Shaping a Minibinder Against a DUF6362 Protein

The surface that the binder covers on the DUF6362 domain-containing protein of Lentibacter algarum is largely helical. Methionine, leucine and tryptophan side chains offer nonpolar footholds among charged residues, and a proline-rich loop lies alongside.

Target sequence: MGDEWTRATVADRLDLAADVMRSMPPVRPQGYVSAWPEYVSTFADQVGQEPRMKKPLPSPRMITQADEAMLWLRWVDKDIGEILWARANRKAWKGICWAHGVSRATASRRHEYGLAVVVWRLNGRTVPRKRSMDYVIQRTA

The starting binder has 65 residues and meets the target mainly through its first and third helices.

Starting sequence: MKTEEEEREERREFYFSNLVRIVRRYSGYTIDEERIRKILEKIVEKMEETDDFFDILWTVFEFLR

A model of the two together, with the target as the first chain:
Amino acid sequence: MGDEWTRATVADRLDLAADVMRSMPPVRPQGYVSAWPEYVSTFADQVGQEPRMKKPLPSPRMITQADEAMLWLRWVDKDIGEILWARANRKAWKGICWAHGVSRATASRRHEYGLAVVVWRLNGRTVPRKRSMDYVIQRTA
Amino acid sequence: MKTEEEEREERREFYFSNLVRIVRRYSGYTIDEERIRKILEKIVEKMEETDDFFDILWTVFEFLR
């Protein structure tokens, strides 16, 4: 039995996912690598974790947690998911407000709402469509 | 050391491999291969349009619905 999810623990997992995605790209194989469509044709052979050239590689568990956290973003509206991901990547609020055309207060509320929606879904609850963002936020820790 | 194009190609390869893994995780490794191939084709198409990881990831969500 694990701990219940909170907005803070969801945010921590999104931060982890962003850190994993900021890792150095894999080094190309020896010699010249062919075009992107080649990777599509080899999908069936792909298995296991991918090693990284830079310093500490994420563990398989960290990679799994990152993948799961990124999949949580499908549960929110796209514009809210963009805010969640931008904050996980530590983008400044000023840039987020500019990109989304909203005040700091609105962006912050949307961010908290996005985290709350994920918490609701992880706890097995249905997000009510007729309730305010604040209602949804206030029923999470 | 690396050129801008080499860095871009490495980034695209990294995004692609991560998105393939995410698709497999969502499906539980039992999803139909034809559907997987179509999703991967959409990822490649989107990567021709943008370098923004979130936009590419969102394309995966739209197809998975």

All structures and binding effects here are computed, and only experiment could confirm them. Each design mutates the incumbent, the best binder so far. Mutated residues always belong to the binder, and the partners they contact belong to the target.

1. Phe54→Trp + Phe61→Tyr enlarges two rings on helix 3. Phe54 lies against target Leu73, Lys78, Gly81, Glu82 and Trp85, and Phe61 against Leu71, Leu73 and Arg74. The pair is predicted to weaken binding and is dropped. Trp54 keeps the same neighbours and hydrogen-bonds to the Lys78 backbone, while Tyr61 bonds to the Met70 backbone but leaves Leu71. The new bonds may not repay the cost of accommodating larger, more polar rings.

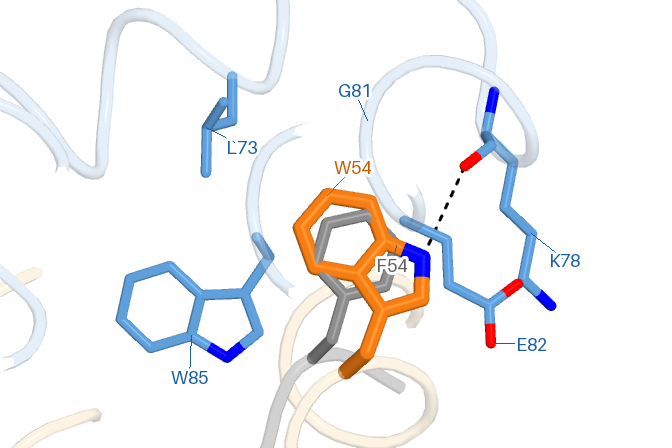
Phe54→Trp, with the old side chain gray, the new one orange, and target Leu73, Lys78, Gly81, Glu82 and Trp85 blue. Dashes in these pictures mark polar contacts in a single prediction; the description keeps to bonds found in a majority of the models.

2. Arg11→Ile + Arg21→Ala removes two charges from helix 1. Arg11 has no lasting partner, whereas Arg21 rests on target Ile63 and forms a salt bridge with Asp67. As a result, predicted affinity decreases sharply, and the incumbent stays. Ala21 only grazes Asp67, and Ile11 finds no partner. Losing the bridge and its packing is the likelier cause, though neither mutation is tested alone.

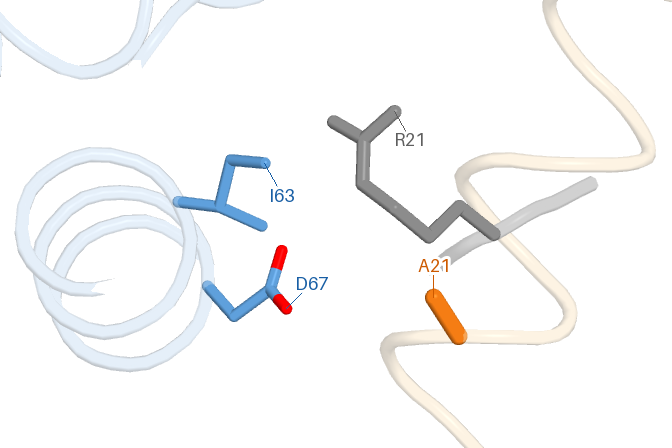
Arg21→Ala beside target Ile63 and Asp67.

3. Phe16→Met + Phe54→Asn replaces a helix 1 ring touching target Trp36 and the helix 3 ring nestled by Gly81 and Trp85. In the model, this variant seems to bind far less strongly than the incumbent. Met16 loses steady contact, and Asn54 retains only Glu82. A small amide probably cannot fill the space of Phe54, although the other lost ring may contribute.

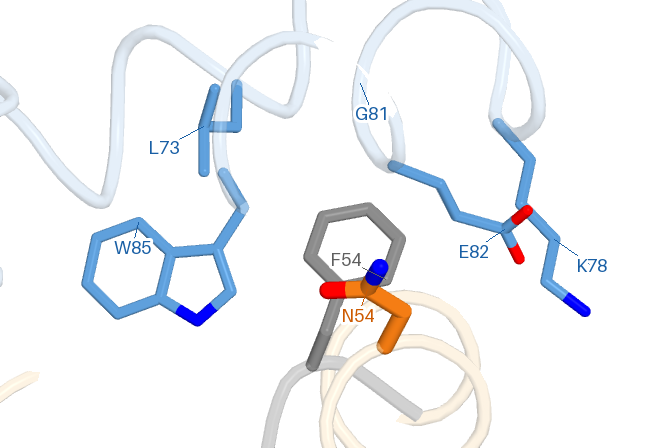
Phe54→Asn among target Leu73, Lys78, Gly81, Glu82 and Trp85.

4. Val20→Ile + Arg24→Tyr alters two helix 1 residues without regular partners. Computed affinity turns out essentially unchanged, so neither is kept. Both new side chains reach target Trp36, Ile20 also meets Tyr32, and the shifted binder makes a backbone hydrogen bond from its Glu13 to Val27. Added contacts need not bring a predicted gain.

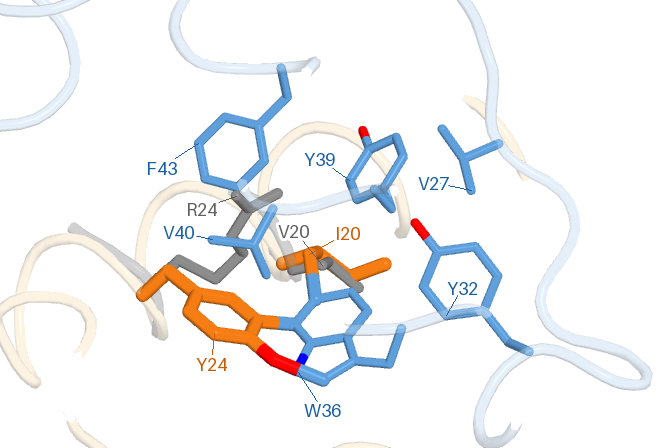
Val20→Ile + Arg24→Tyr near target Val27, Tyr32 and Trp36, with the old binder overlaid on the new pose.

5. Glu13→Ala + Leu57→Ser shortens a helix 1 residue brushing target Arg28 and Val33 and a helix 3 residue brushing Met70 and Leu73. The change weakens predicted binding and is discarded. Ala13 skims Pro26, Ser57 skims Met70, and binder Phe54 leaves Leu73. A polar serine may suit these nonpolar surroundings poorly, but such light contacts leave the cause uncertain.

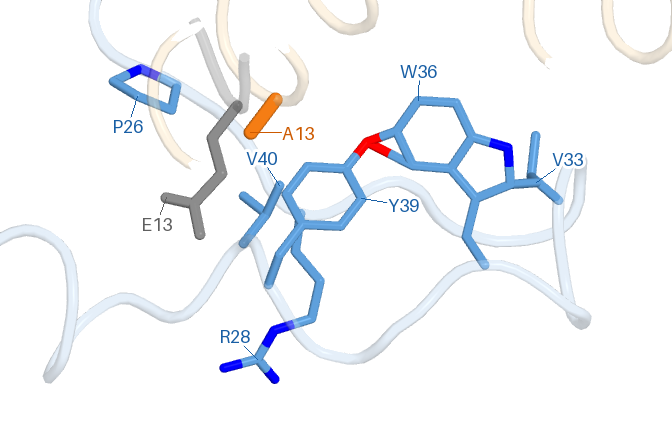
Glu13→Ala near target Pro26, Arg28 and Val33.

6. Glu13→Leu + Phe14→Tyr changes the same lightly engaged glutamate and its neighbour, which covers target Met21, Pro25 and Pro26. With these mutations, modelled affinity holds, and the incumbent remains. Leu13 reaches Trp36 and Tyr39, while Tyr14 hydrogen-bonds to the Met21 backbone but gives up both prolines. Gains and losses may cancel.

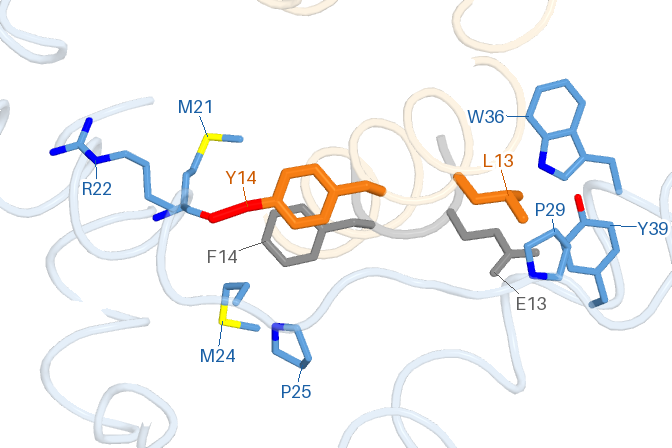
Glu13→Leu + Phe14→Tyr with target Met21, Pro25, Trp36 and Tyr39.

7. Ile22→Tyr + Arg25→Tyr places rings on successive turns of helix 1. Ile22 sits against target Asp67, Met70 and Leu71, and Arg25 hydrogen-bonds to Thr64 and pairs with Asp67. The variant is expected to bind much less strongly than the incumbent. Tyr22 loses Asp67, while Tyr25 trades the old polar links for a hydrogen bond to Glu68 and contact with Leu71. Two bulky rings plausibly crowd this stretch and displace the helix.

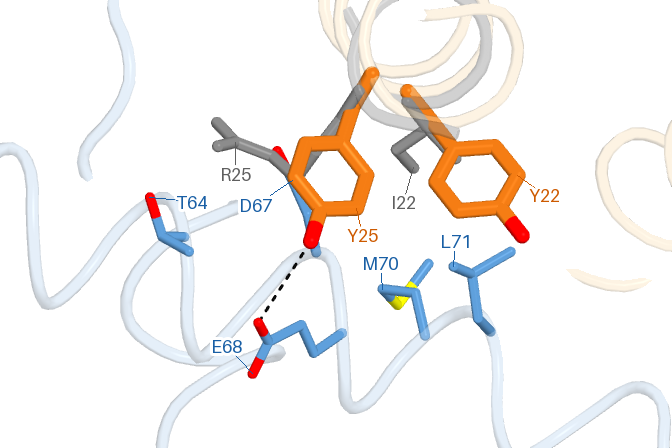
Ile22→Tyr + Arg25→Tyr against target Thr64, Asp67, Glu68, Met70 and Leu71, with the old binder overlaid on the new pose.

8. Glu10→Leu + Phe14→Arg acts where helix 1 faces the target loop. Glu10 lightly touches Pro25, Pro26 and Arg28, and Phe14 covers Met21 and both prolines. Predicted affinity turns out higher, and this design becomes the incumbent. Leu10 grazes Pro26, and Arg14 lies along Met24 and Pro26. The binder resettles so that its Asn18 hydrogen-bonds to the Met21 backbone and its Arg21 reaches Met24, although helix 3 loses some packing. The new seating may explain the gain, which cannot be assigned to either mutation alone.

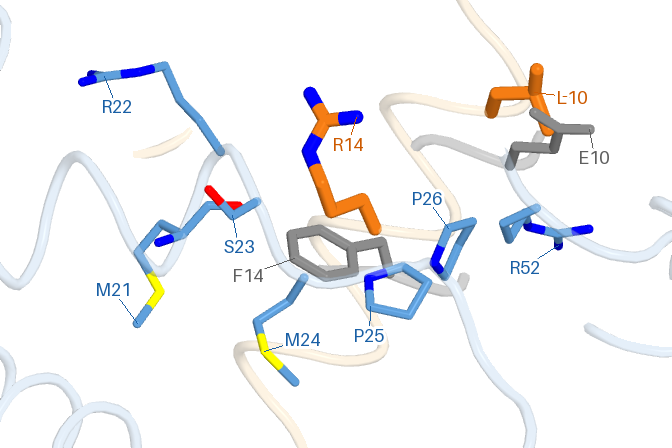
Glu10→Leu + Phe14→Arg beside target Met21, Met24, Pro25 and Pro26.

9. Arg25→Val + Glu45→Ala removes two charges. Arg25 now spans target Thr64, Asp67, Glu68 and Leu71, while Glu45 on helix 2 has no steady partner. The pair has no appreciable effect on computed binding and is not kept. Val25 still touches Asp67 and Leu71, and binder Phe61 regains Leu71. The polar links of Arg25 appear dispensable, perhaps because water competes for them.

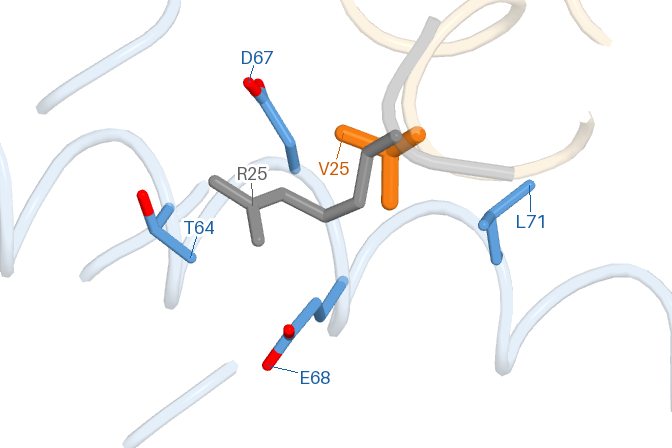
Arg25→Val facing target Thr64, Asp67, Glu68 and Leu71.

10. Glu13→Gln + Thr59→Ala changes a residue skimming target Pro26 and an unengaged one on helix 3. Following these mutations, predicted affinity holds, leaving the incumbent in place. Gln13 settles against Pro26, and binder Arg25 switches its salt bridge from Asp67 to Glu68, apparently an even exchange.

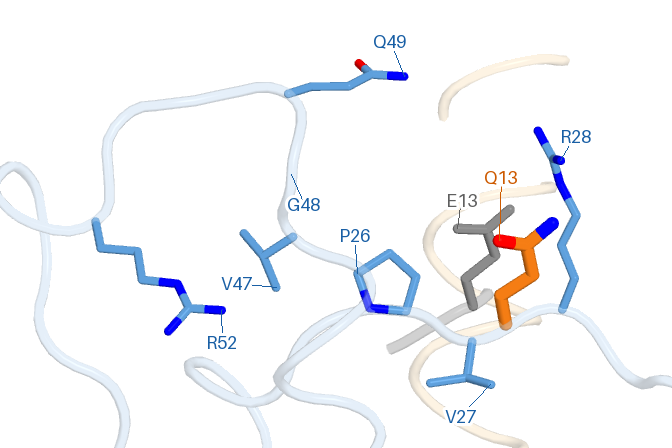
Glu13→Gln near target Pro26, Val27 and Arg28.

11. Glu13→Gln + Asp55→Glu repeats the mutation beside target Pro26 and lengthens a helix 3 acid that pairs with Lys78 but lies near Glu82. The modelled variant seems to bind about as strongly as the incumbent, which stays. Gln13 again meets Pro26, which binder Arg14 releases. Glu55 keeps both the attraction to Lys78 and the repulsion from Glu82, so extra length probably changes little.

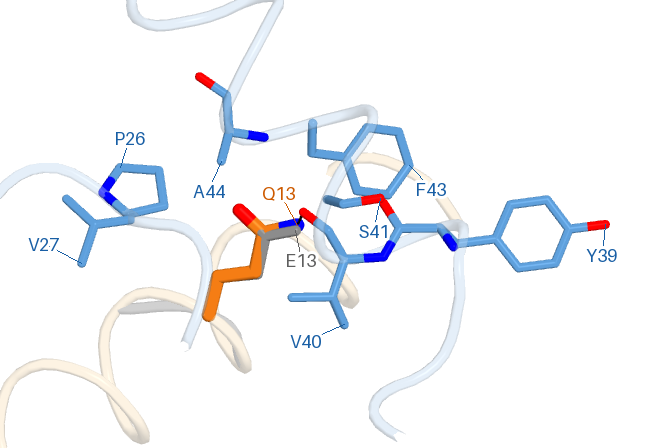
Glu13→Gln near target Pro26 and Val27, with the old binder overlaid on the new pose.

12. Lys2→Leu + Tyr26→Ala alters a free loop residue and a helix 1 ring resting on target Leu71 and Arg74. Computed affinity turns out unchanged, and neither is adopted. Ala26 retains Leu71, which binder Phe61 also picks up, suggesting that neighbouring packing can make up for the ring.

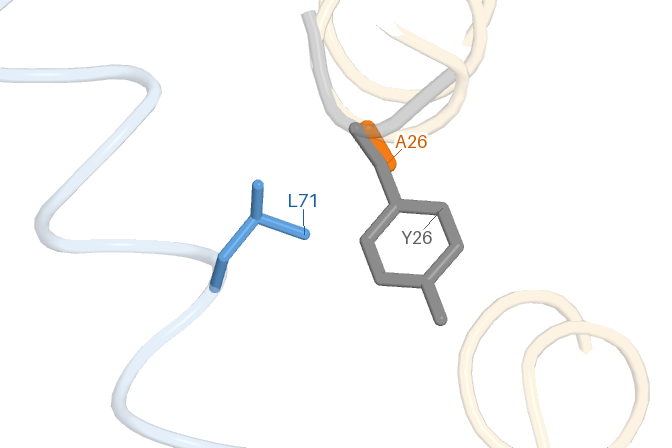
Tyr26→Ala beside target Leu71, with the old binder overlaid on the new pose.

13. Arg25→Val + Tyr26→Gly trims adjacent side chains that together cover target Thr64, Asp67, Glu68, Leu71 and Arg74. This makes no real difference to predicted binding, so the incumbent stands. Val25 touches Asp67 and Leu71, Gly26 scarcely reaches Leu71, and binder Phe54 recovers Leu73 and Lys78. Both positions appear secondary, though helix 3 may be compensating.

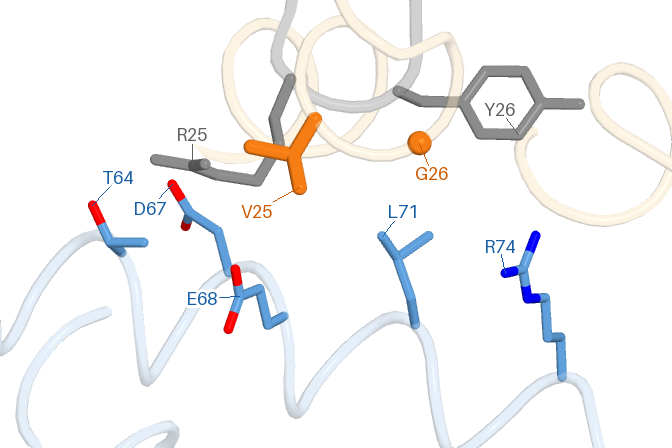
Arg25→Val + Tyr26→Gly with target Thr64, Asp67, Glu68, Leu71 and Arg74.

14. Arg25→Asn + Phe61→Ile replaces the arginine paired with target Asp67 and the ring lying on Leu73 and Arg74. Modelled affinity holds after the change, which is not carried forward. Asn25 hydrogen-bonds to Asp67, and Ile61 keeps both of the ring's partners. Position 61 may need only nonpolar bulk, aromatic or otherwise.

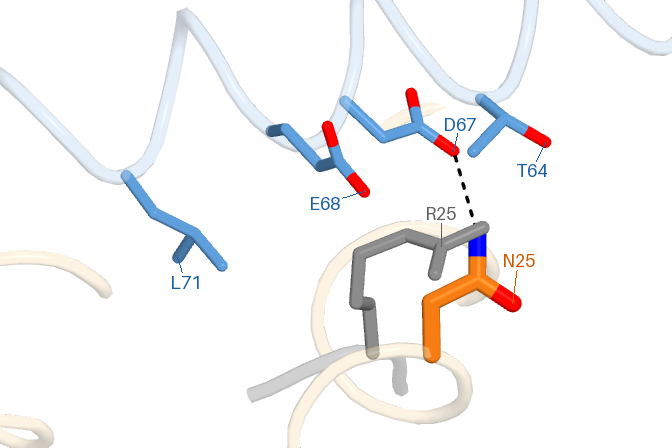
Arg25→Asn facing target Thr64, Asp67, Glu68 and Leu71.

15. Phe16→Leu + Ser17→Asn changes the middle of helix 1, where Phe16 touches target Trp36 and Ser17 hydrogen-bonds to the Val27 backbone. The variant is predicted to bind more strongly than the incumbent and replaces it. Leu16 has no steady partner, and Asn17 only brushes Pro25, Pro26 and Val27. In the shifted binder, Asn18 gains Met24, Ile22 gains Met21, and Arg25 trades its Thr64 and Asp67 bonds for a bridge to Glu68. The local losses do not explain the gain, but releasing those contacts may let the helix sit better elsewhere.

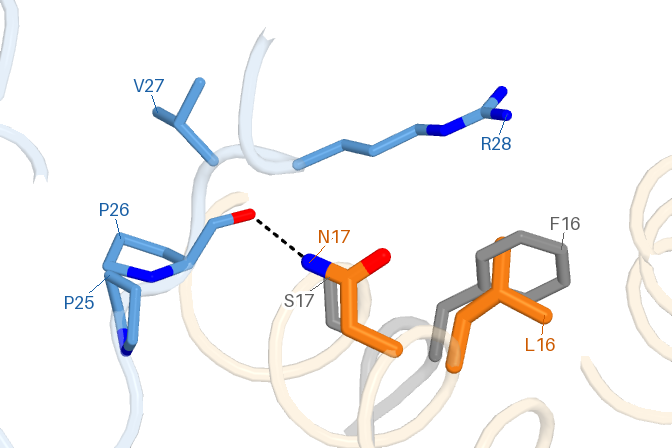
Phe16→Leu + Ser17→Asn by target Pro25, Pro26, Val27 and Arg28, with the old binder overlaid on the new pose.

16. Lys38→Glu + Asp52→Ser alters charges on helix 2 and in a loop, neither in regular contact with the target. Predicted affinity turns out unchanged, and the incumbent is retained. The new side chains are equally unengaged, which is probably why.

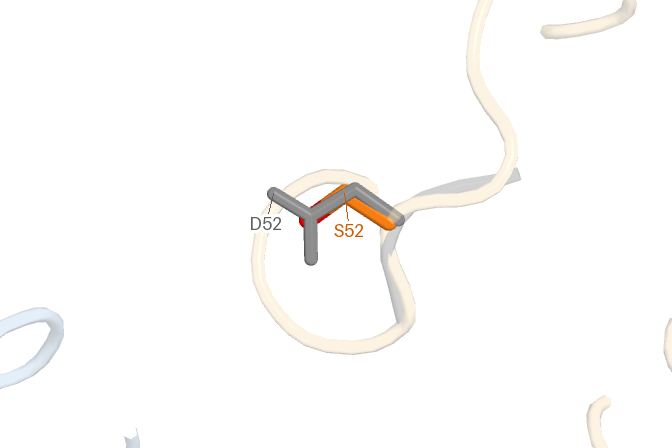
Asp52→Ser, with no target residue near enough to be drawn.

The best binder overall is design 15, which carries Glu10→Leu + Phe14→Arg + Phe16→Leu + Ser17→Asn. Its interface is modelled with confidence, and it is predicted to bind far better than the start.

Final sequence: MKTEEEERELRRERYLNNLVRIVRRYSGYTIDEERIRKILEKIVEKMEETDDFFDILWTVFEFLR

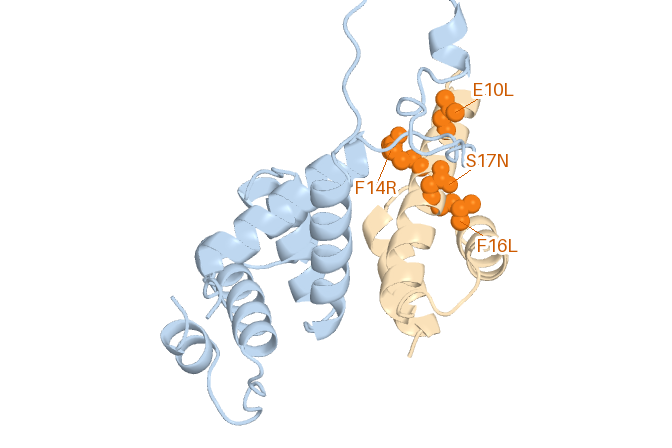
The final complex, with the target pale blue, the binder pale orange and the mutated side chains as orange spheres.

The predictions favor a binder that grips this target with two helices. On helix 1, they favor Arg21 pairing with target Asp67, a compact nonpolar Ile22 against Met21, Met70 and Leu71, and Asn18 bonding to the Met21 backbone. Near the target's proline loop, Leu10 with Arg14 and Leu16 with Asn17 are favored as pairs, possibly for how they seat the helix. On helix 3, Phe53 and Phe54 cover target Trp85, Trp58 lies on Asp77 and Lys78, and phenylalanine or isoleucine serves at position 61. Binder positions 25 and 26 tolerate small side chains.

The changes to avoid, each seen only alongside another mutation, are alanine at 21, asparagine at 54, larger rings at both 54 and 61, tyrosines at both 22 and 25, and possibly serine at 57. Extra contacts around target Trp36 bring no predicted benefit.